# Mutations in a nanobody against bacterial ribosomal protein uL22

The target is the large ribosomal subunit protein uL22 from Bacteria.

Target sequence: METVSKAIIKYVRISPRKARLVADMVRGMEVFTAVQILRNTNKKGARIVEKAILSAAANARNKESNLDVDNLIISKIFVDVGPTKVWKRFRAGTMGRVFRFRRHHAHLSVFLSKT

Starting nanobody sequence, numbered sequentially along the chain: QVQLVESGGGLVQAGGSLRLSCAASGRTPIMIAMGWFRQAQGKEREFVATIEILEGKTYYTNSVKGRFTISRDDATNTVYLQMNSLKPEDTAIYYCAAIGPAPGPDPRNPNDFDYWGQGTQVTVSS

Predicted complex (target, then binder):
Amino acid sequence: METVSKAIIKYVRISPRKARLVADMVRGMEVFTAVQILRNTNKKGARIVEKAILSAAANARNKESNLDVDNLIISKIFVDVGPTKVWKRFRAGTMGRVFRFRRHHAHLSVFLSKT
Amino acid sequence: QVQLVESGGGLVQAGGSLRLSCAASGRTPIMIAMGWFRQAQGKEREFVATIEILEGKTYYTNSVKGRFTISRDDATNTVYLQMNSLKPEDTAIYYCAAIGPAPGPDPRNPNDFDYWGQGTQVTVSS
């Protein structure tokens, strides 16, 4: 398959595990089919994955203005773990104790290819 | 090969209401926004309302805010324009339009819309 375009969405506020569940749903599908499924999926990850696919489709159309992006294949889609932000909180009377709060960010990568 | 088809136009008295609908026929390409434009006789086509499909964000021209509501049915991919408190100056041909995947489109600019319907006449009498 010939790769036409990609999109990377960094620092998405979703756990990588939740994002991968949605990414796995659409791997290998035509863009048209994937977008239809995601639009009818009631999960936060569905909105995020759809946005990445549409961004890659826009990039493909920008490179080849007459390209029918609906028929492109999601040939590669994966989620990397982004940097974890750590917040420190001090309380009066707490002898040096630091409370840490972690937020997970994901980096979502989507590649579209011609068959 | 997509064709947007408007319906719901007609003649109504001032203060009345109409609901326009727009559906795509044929093999529907991916759209990221859908909206309505209108053209009165002797005037340029003007923006009325647009809805973004992904997040549902809406945009209205100032003259219709509070009177018109754009909405979309996800299941049927149909876009509606509820027009309340109609005025004679709302008389125009109303066009449905849609934006395909594109980097940074302007939801108010007709040049950024890839697909257009043939229009439906709305006439508001005094």

Every structure and every binding effect described here is computed; none has been measured.

## I32->A/K57->T

This design joins I32->A in CDR1 with K57->T in CDR2. The predicted effect is negative, and the starting nanobody remains the parent. Binder I32 packs against target L54, while binder K57 has no steady partner on the target. With both mutations, the model no longer places the binder with confidence. Alanine offers less nonpolar surface to L54, which may contribute, but the two changes are not separated.

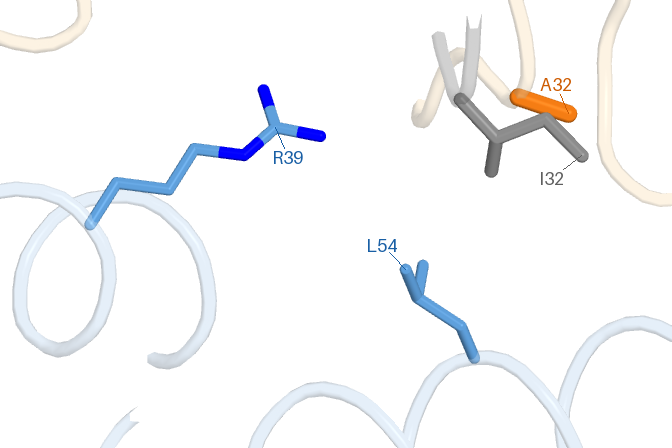
I32->A near target R39 and L54, with the old side chain in gray, the new one in orange and the target's residues in blue. In every panel, a dashed line is a polar contact in that particular model; only those that persist from model to model count as bonds in the text.

## I53->A/L54->K/A102->Y

Two CDR2 mutations, I53->A and L54->K, are combined with A102->Y in CDR3. The predicted effect is negative, so the parent is unchanged. In the parent, binder I53 packs on target R39, binder L54 lies against R47, E50 and K51, and binder A102 makes only slight contact with A58. The variant has no dependable predicted pose. A lysine at 54 would bring positive charge towards target R47 and K51, a possible cost, though any of the three mutations could be responsible.

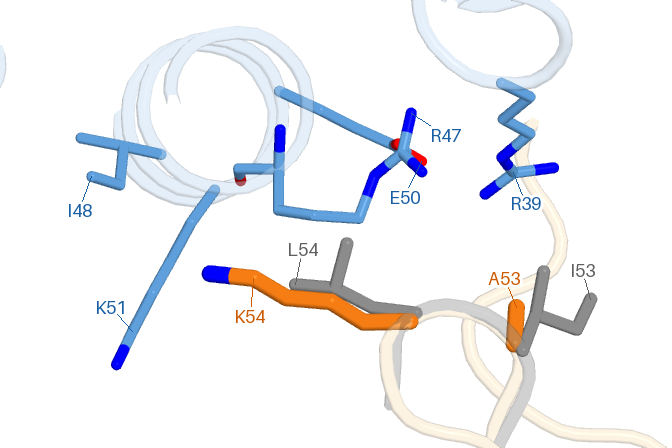
I53->A and L54->K laid onto the earlier design's pose, with target R39, R47, I48, E50 and K51.

## G100->R

A single CDR3 mutation replaces G100 with arginine. The predicted effect is strongly positive, and R100 is carried forward in the new parent. Binder G100 has only a light contact with target R61; R100 instead forms salt bridges with target D68 and D70. Because nothing else changes, the gain belongs to this mutation. The likely reason is charge: a positive side chain meets two acidic residues that glycine cannot engage.

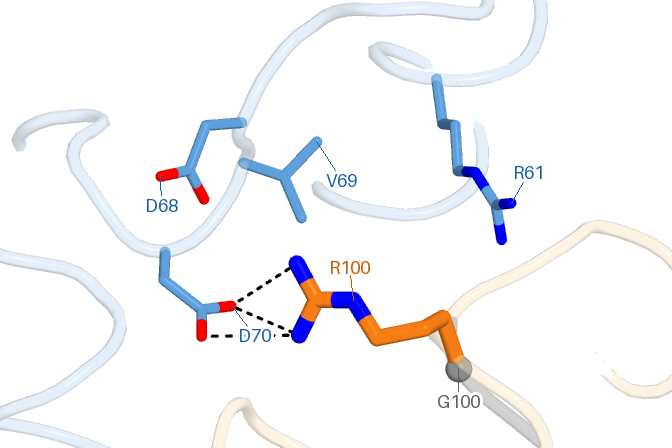
G100->R with target R61, D68, V69 and D70.

## I32->V/I53->D/P103->T

This design changes one residue in each CDR: I32->V, I53->D and P103->T. The predicted effect is neutral, and the parent stays. V32 keeps the slight contact with target L54, D53 gains a salt bridge with target R39, and T103 exchanges packing on A58 and N62 for a hydrogen bond to N62. The new polar contacts may simply offset the nonpolar contact given up, leaving no net gain.

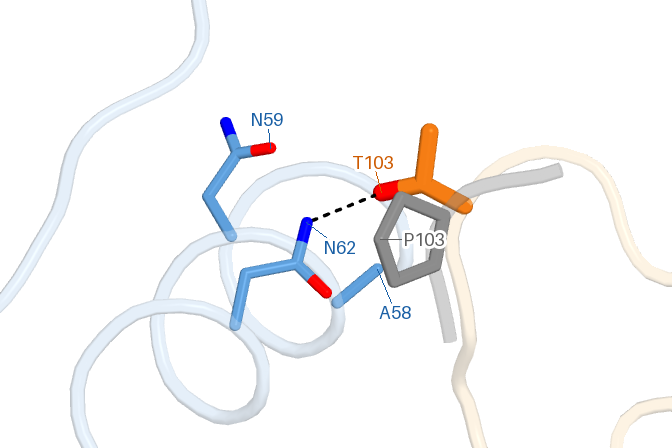
P103->T with target A58, N59 and N62.

## R27->K/I30->L/R100->M

Here R27->K and I30->L in CDR1 accompany R100->M in CDR3. The predicted effect is strongly negative, and the parent is retained. K27 loses the salt bridge to target E30 and the packing on F32 that binder R27 makes. L30 still packs on F32 and V35 and keeps its backbone hydrogen bond to D70, but no longer packs on V31. M100 packs on target R61 and leaves D68 and D70 without their salt bridges. Loss of positive charge beside these acids is a plausible cause, though the mutations were made together.

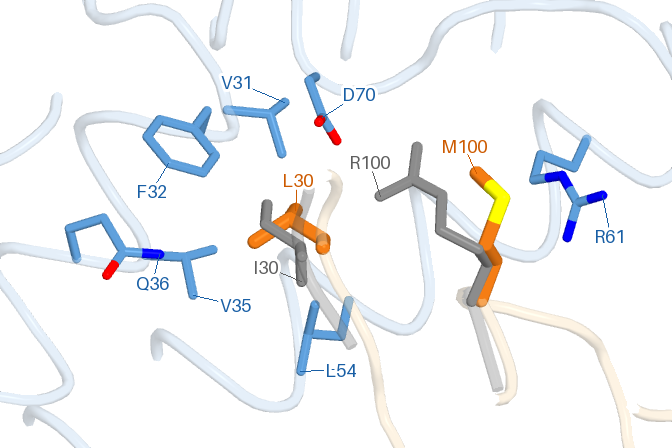
I30->L and R100->M with target V31, F32, V35, Q36, L54, R61 and D70.

## L54->S/E55->D/A102->L

L54->S and E55->D alter neighboring CDR2 positions, and A102->L alters CDR3. The predicted effect is neutral, so none of them is kept. S54 gives up leucine's packing on target R47, E50 and K51 but hydrogen-bonds to E50. D55 forms a salt bridge with K51, and L102 touches A58 and R61 as lightly as alanine did. Polar contacts appear able to stand in for leucine's packing on this charged surface.

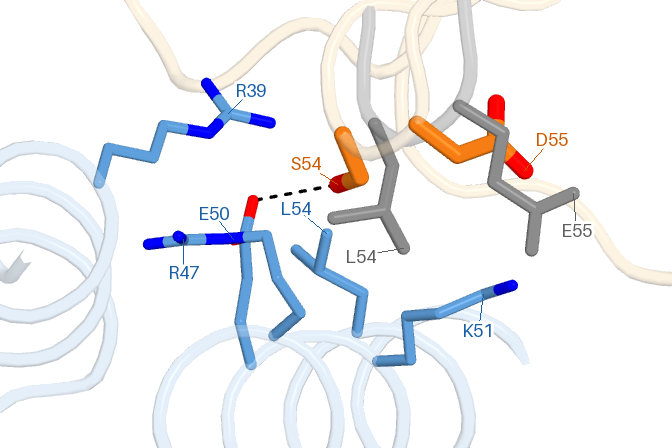
L54->S and E55->D with target R39, R47, E50, K51 and L54.

## I30->R/I53->K/R100->T

This design puts arginine at CDR1 position 30, lysine at CDR2 position 53 and threonine at CDR3 position 100. The predicted effect is strongly negative, and the parent holds. Binder I30 packs among target V31, F32, V35 and D70, binder I53 lightly touches R39, and binder R100 pairs with D68 and D70. None of these contacts can be confirmed in the variant, whose placement is uncertain. Threonine lacks the charge that serves the two acids, one possible reason among three changes.

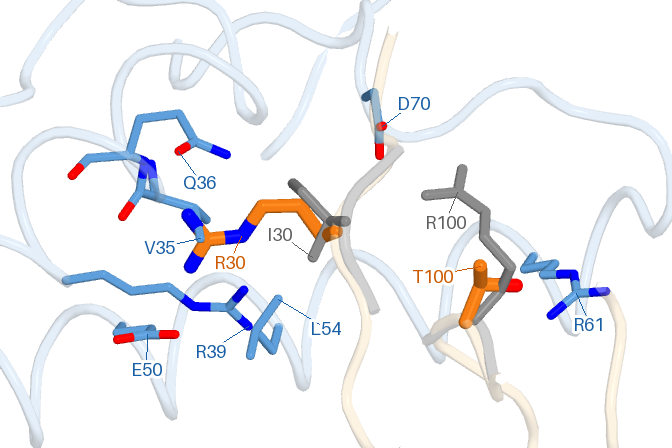
I30->R and R100->T laid onto the earlier design's pose, with target V35, Q36, R39, E50, L54, R61 and D70.

## P101->E

The only mutation is P101->E in CDR3. The predicted effect is strongly negative, and proline stays in the parent. Binder P101 packs on target A57, and its backbone hydrogen-bonds to R61. With glutamate the predicted placement becomes unreliable. A charged side chain is a poor match for the small, nonpolar surface of A57, which may explain the loss.

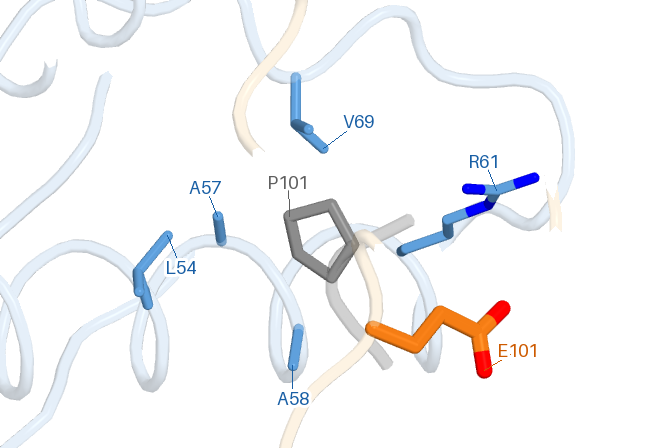
P101->E with target L54, A57, A58, R61 and V69.

## T28->I/M31->F/L54->S

Two CDR1 mutations, T28->I and M31->F, join L54->S in CDR2. The predicted effect is positive, and all three enter the new parent. I28 touches target F32 as slightly as threonine did, and F31 keeps the backbone hydrogen bond to R39. S54 replaces leucine's packing with a hydrogen bond to E50, while binder R27 loses its packing on F32. These contacts do not clearly account for the improvement, and no single mutation can claim it.

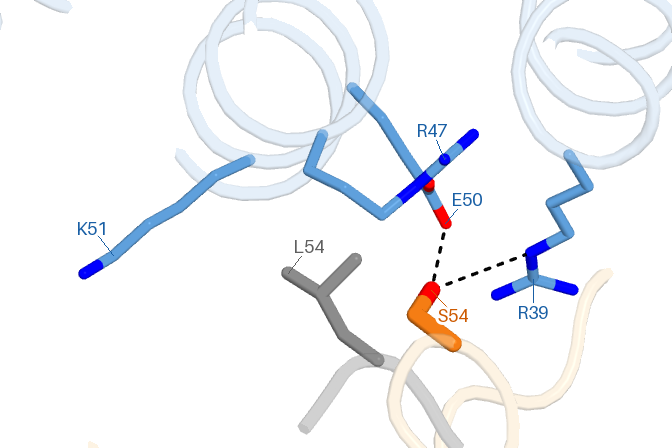
L54->S with target R39, R47, E50 and K51.

## P101->T

Position 101 changes alone again, this time to threonine. The predicted effect is strongly negative, and the parent does not change. T101 packs on target A57 and A58 and retains the backbone hydrogen bond to R61, so its own contacts do not explain the drop. Binder R100, however, now sits against target R61, and the closeness of two positive charges may be part of the cost.

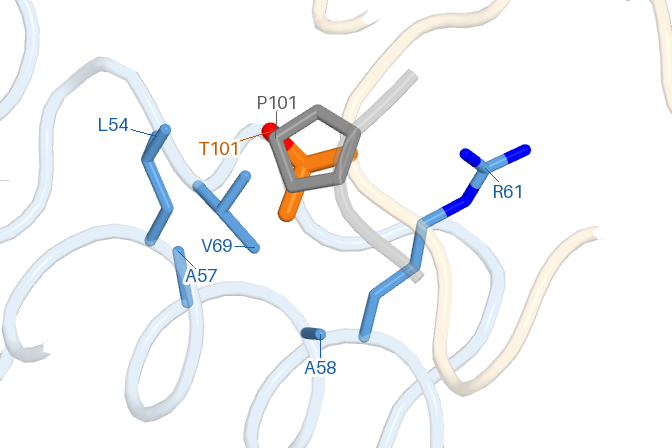
P101->T with target L54, A57, A58, R61 and V69.

## P29->Q/F31->N/P101->K

P29->Q and F31->N in CDR1 are combined with P101->K in CDR3. The predicted effect is strongly negative, leaving the parent in place. Binder P29 only grazes target D70, whereas F31 and P101 make backbone hydrogen bonds to R39 and R61. The variant has no trustworthy pose in which to follow them. Lysine at 101 would add positive charge near R61, a likely handicap, but its share cannot be isolated.

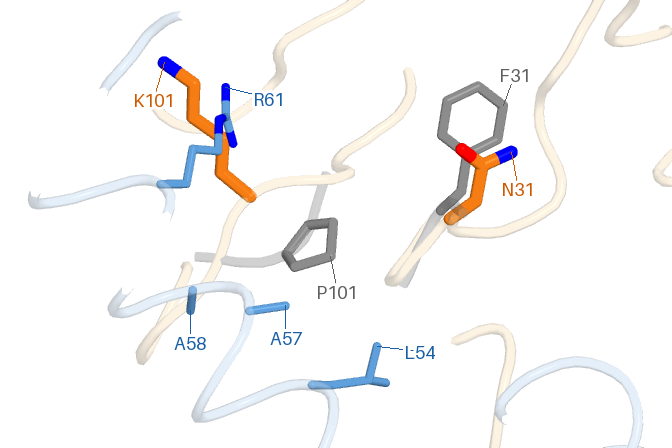
F31->N and P101->K laid onto the earlier design's pose, with target L54, A57, A58 and R61.

## S54->E/D114->Y

This design pairs S54->E in CDR2 with D114->Y in CDR3. The predicted effect is strongly negative, and the parent is kept. Binder S54 hydrogen-bonds to target E50, and binder D114 forms a salt bridge with R61. Neither contact can be traced in the variant's uncertain pose. Charge offers a reason at both sites: E54 brings a negative group towards E50, and Y114 lacks the one that pairs with R61.

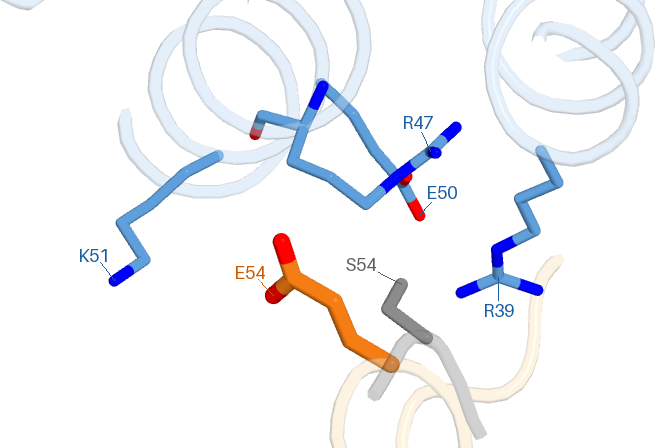
S54->E with target R39, R47, E50 and K51.

## A102->L/P103->V

Two nearby CDR3 residues change, A102->L and P103->V. The predicted effect is positive, and both mutations pass into the new parent. L102 makes the same light contacts with target A58 and R61 as alanine. V103 packs on A58 and also N62, while the unchanged binder P101 gains packing on A58. More nonpolar contact around A58 may underlie the gain, which belongs to the pair.

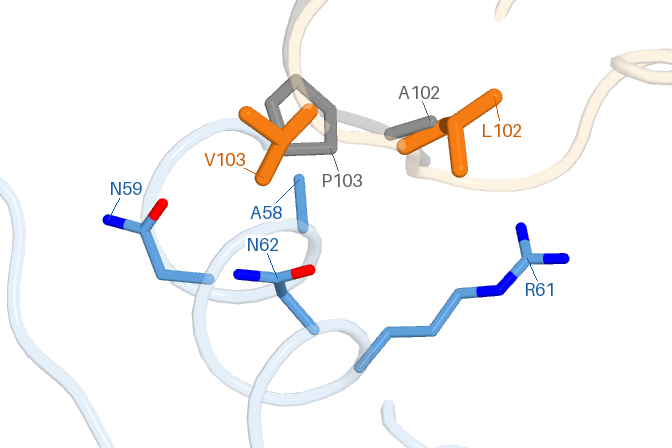
A102->L and P103->V with target A58, N59, R61 and N62.

## P101->G/V103->N

P101->G and V103->N both fall in CDR3. The predicted effect is strongly negative, and the parent stands. G101 has no steady target contact, so the packing on A57 and A58 and the backbone hydrogen bond to R61 are gone. N103 hydrogen-bonds to N62, and L102 now packs on A57 and A58. Elsewhere, binder R100 loses its salt bridge with D68 and approaches R61, and binder D114 loses its salt bridge with R61. Fewer favorable charge pairs plausibly contribute to the loss.

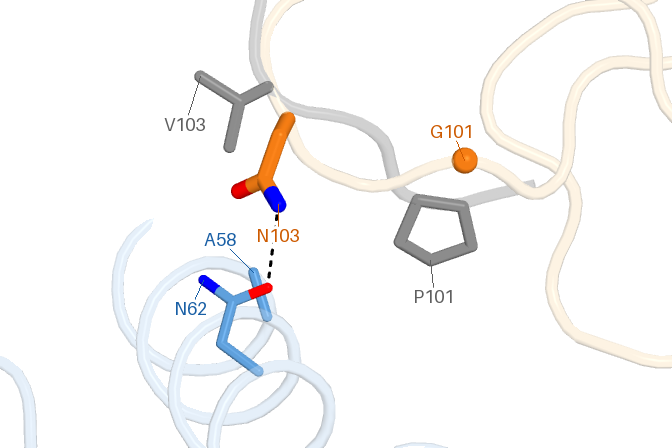
P101->G and V103->N with target A58 and N62, the old binder laid onto the new pose.

## R100->G/L102->N

This CDR3 design returns position 100 to glycine and changes L102 to asparagine. The predicted effect is strongly negative, and the parent is unchanged. G100 only brushes target R61, and the salt bridges with D68 and D70 disappear. N102 retains light contact with A58 and R61, while binder P101 loses its packing on A58. The missing positive charge is the likeliest reason, given the gain when R100 was introduced alone.

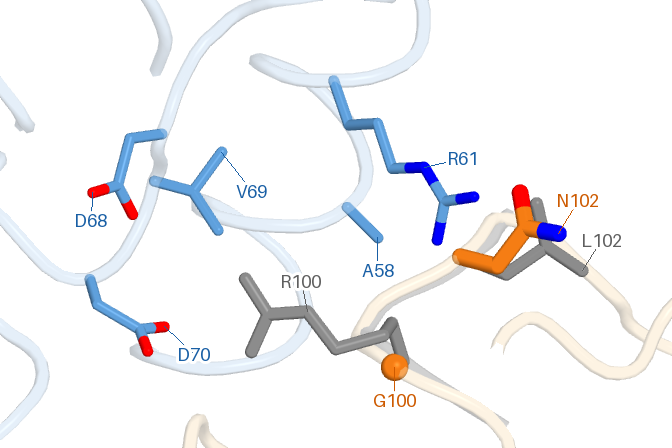
R100->G and L102->N with target A58, R61, D68, V69 and D70.

## The final design

The best design is the parent carrying G100->R, T28->I/M31->F/L54->S and A102->L/P103->V. Its overall predicted effect relative to the starting nanobody is strongly positive.

Final nanobody sequence: QVQLVESGGGLVQAGGSLRLSCAASGRIPIFIAMGWFRQAQGKEREFVATIEISEGKTYYTNSVKGRFTISRDDATNTVYLQMNSLKPEDTAIYYCAAIRPLVGPDPRNPNDFDYWGQGTQVTVSS

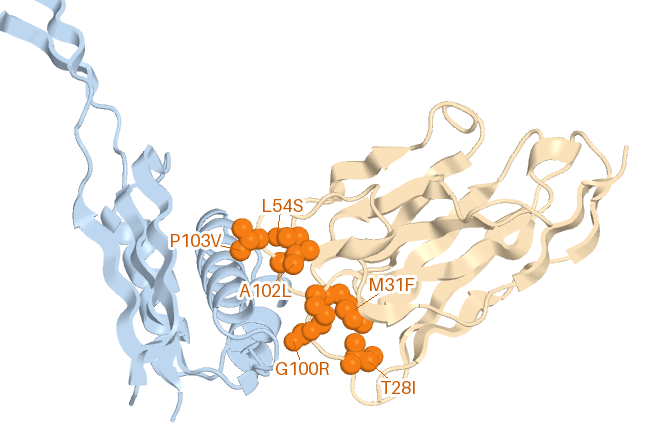
The whole final complex, with the target in pale blue, the binder in pale orange and the side chains that differ from the start as orange spheres.

## What this target wants from a binder

The predictions favor a positive side chain facing target D68 and D70. Arginine at binder position 100 has the clearest support, since it helps as a lone mutation; the designs replacing it with methionine, threonine or glycine all fall sharply, though each carries other changes.

Proline at 101, beside target A57, A58 and R61, is the other firm preference. Glutamate and threonine each fail there alone, and lysine and glycine fail in combinations. Retaining the local contacts is not enough, as threonine shows.

Around these two positions the advice is more tentative. Nonpolar side chains suit position 30, against V31, F32 and V35, and position 103, near A58. An acid at 114 can pair with R61. At 54, near E50, a small polar serine is acceptable, while glutamate and lysine appear only in designs that lose. Phenylalanine at 31 and leucine at 102 belong to improved combinations, but their separate value is unknown. The main things to avoid are losing the positive charge at 100, replacing P101, and placing like charges together near R61 or E50.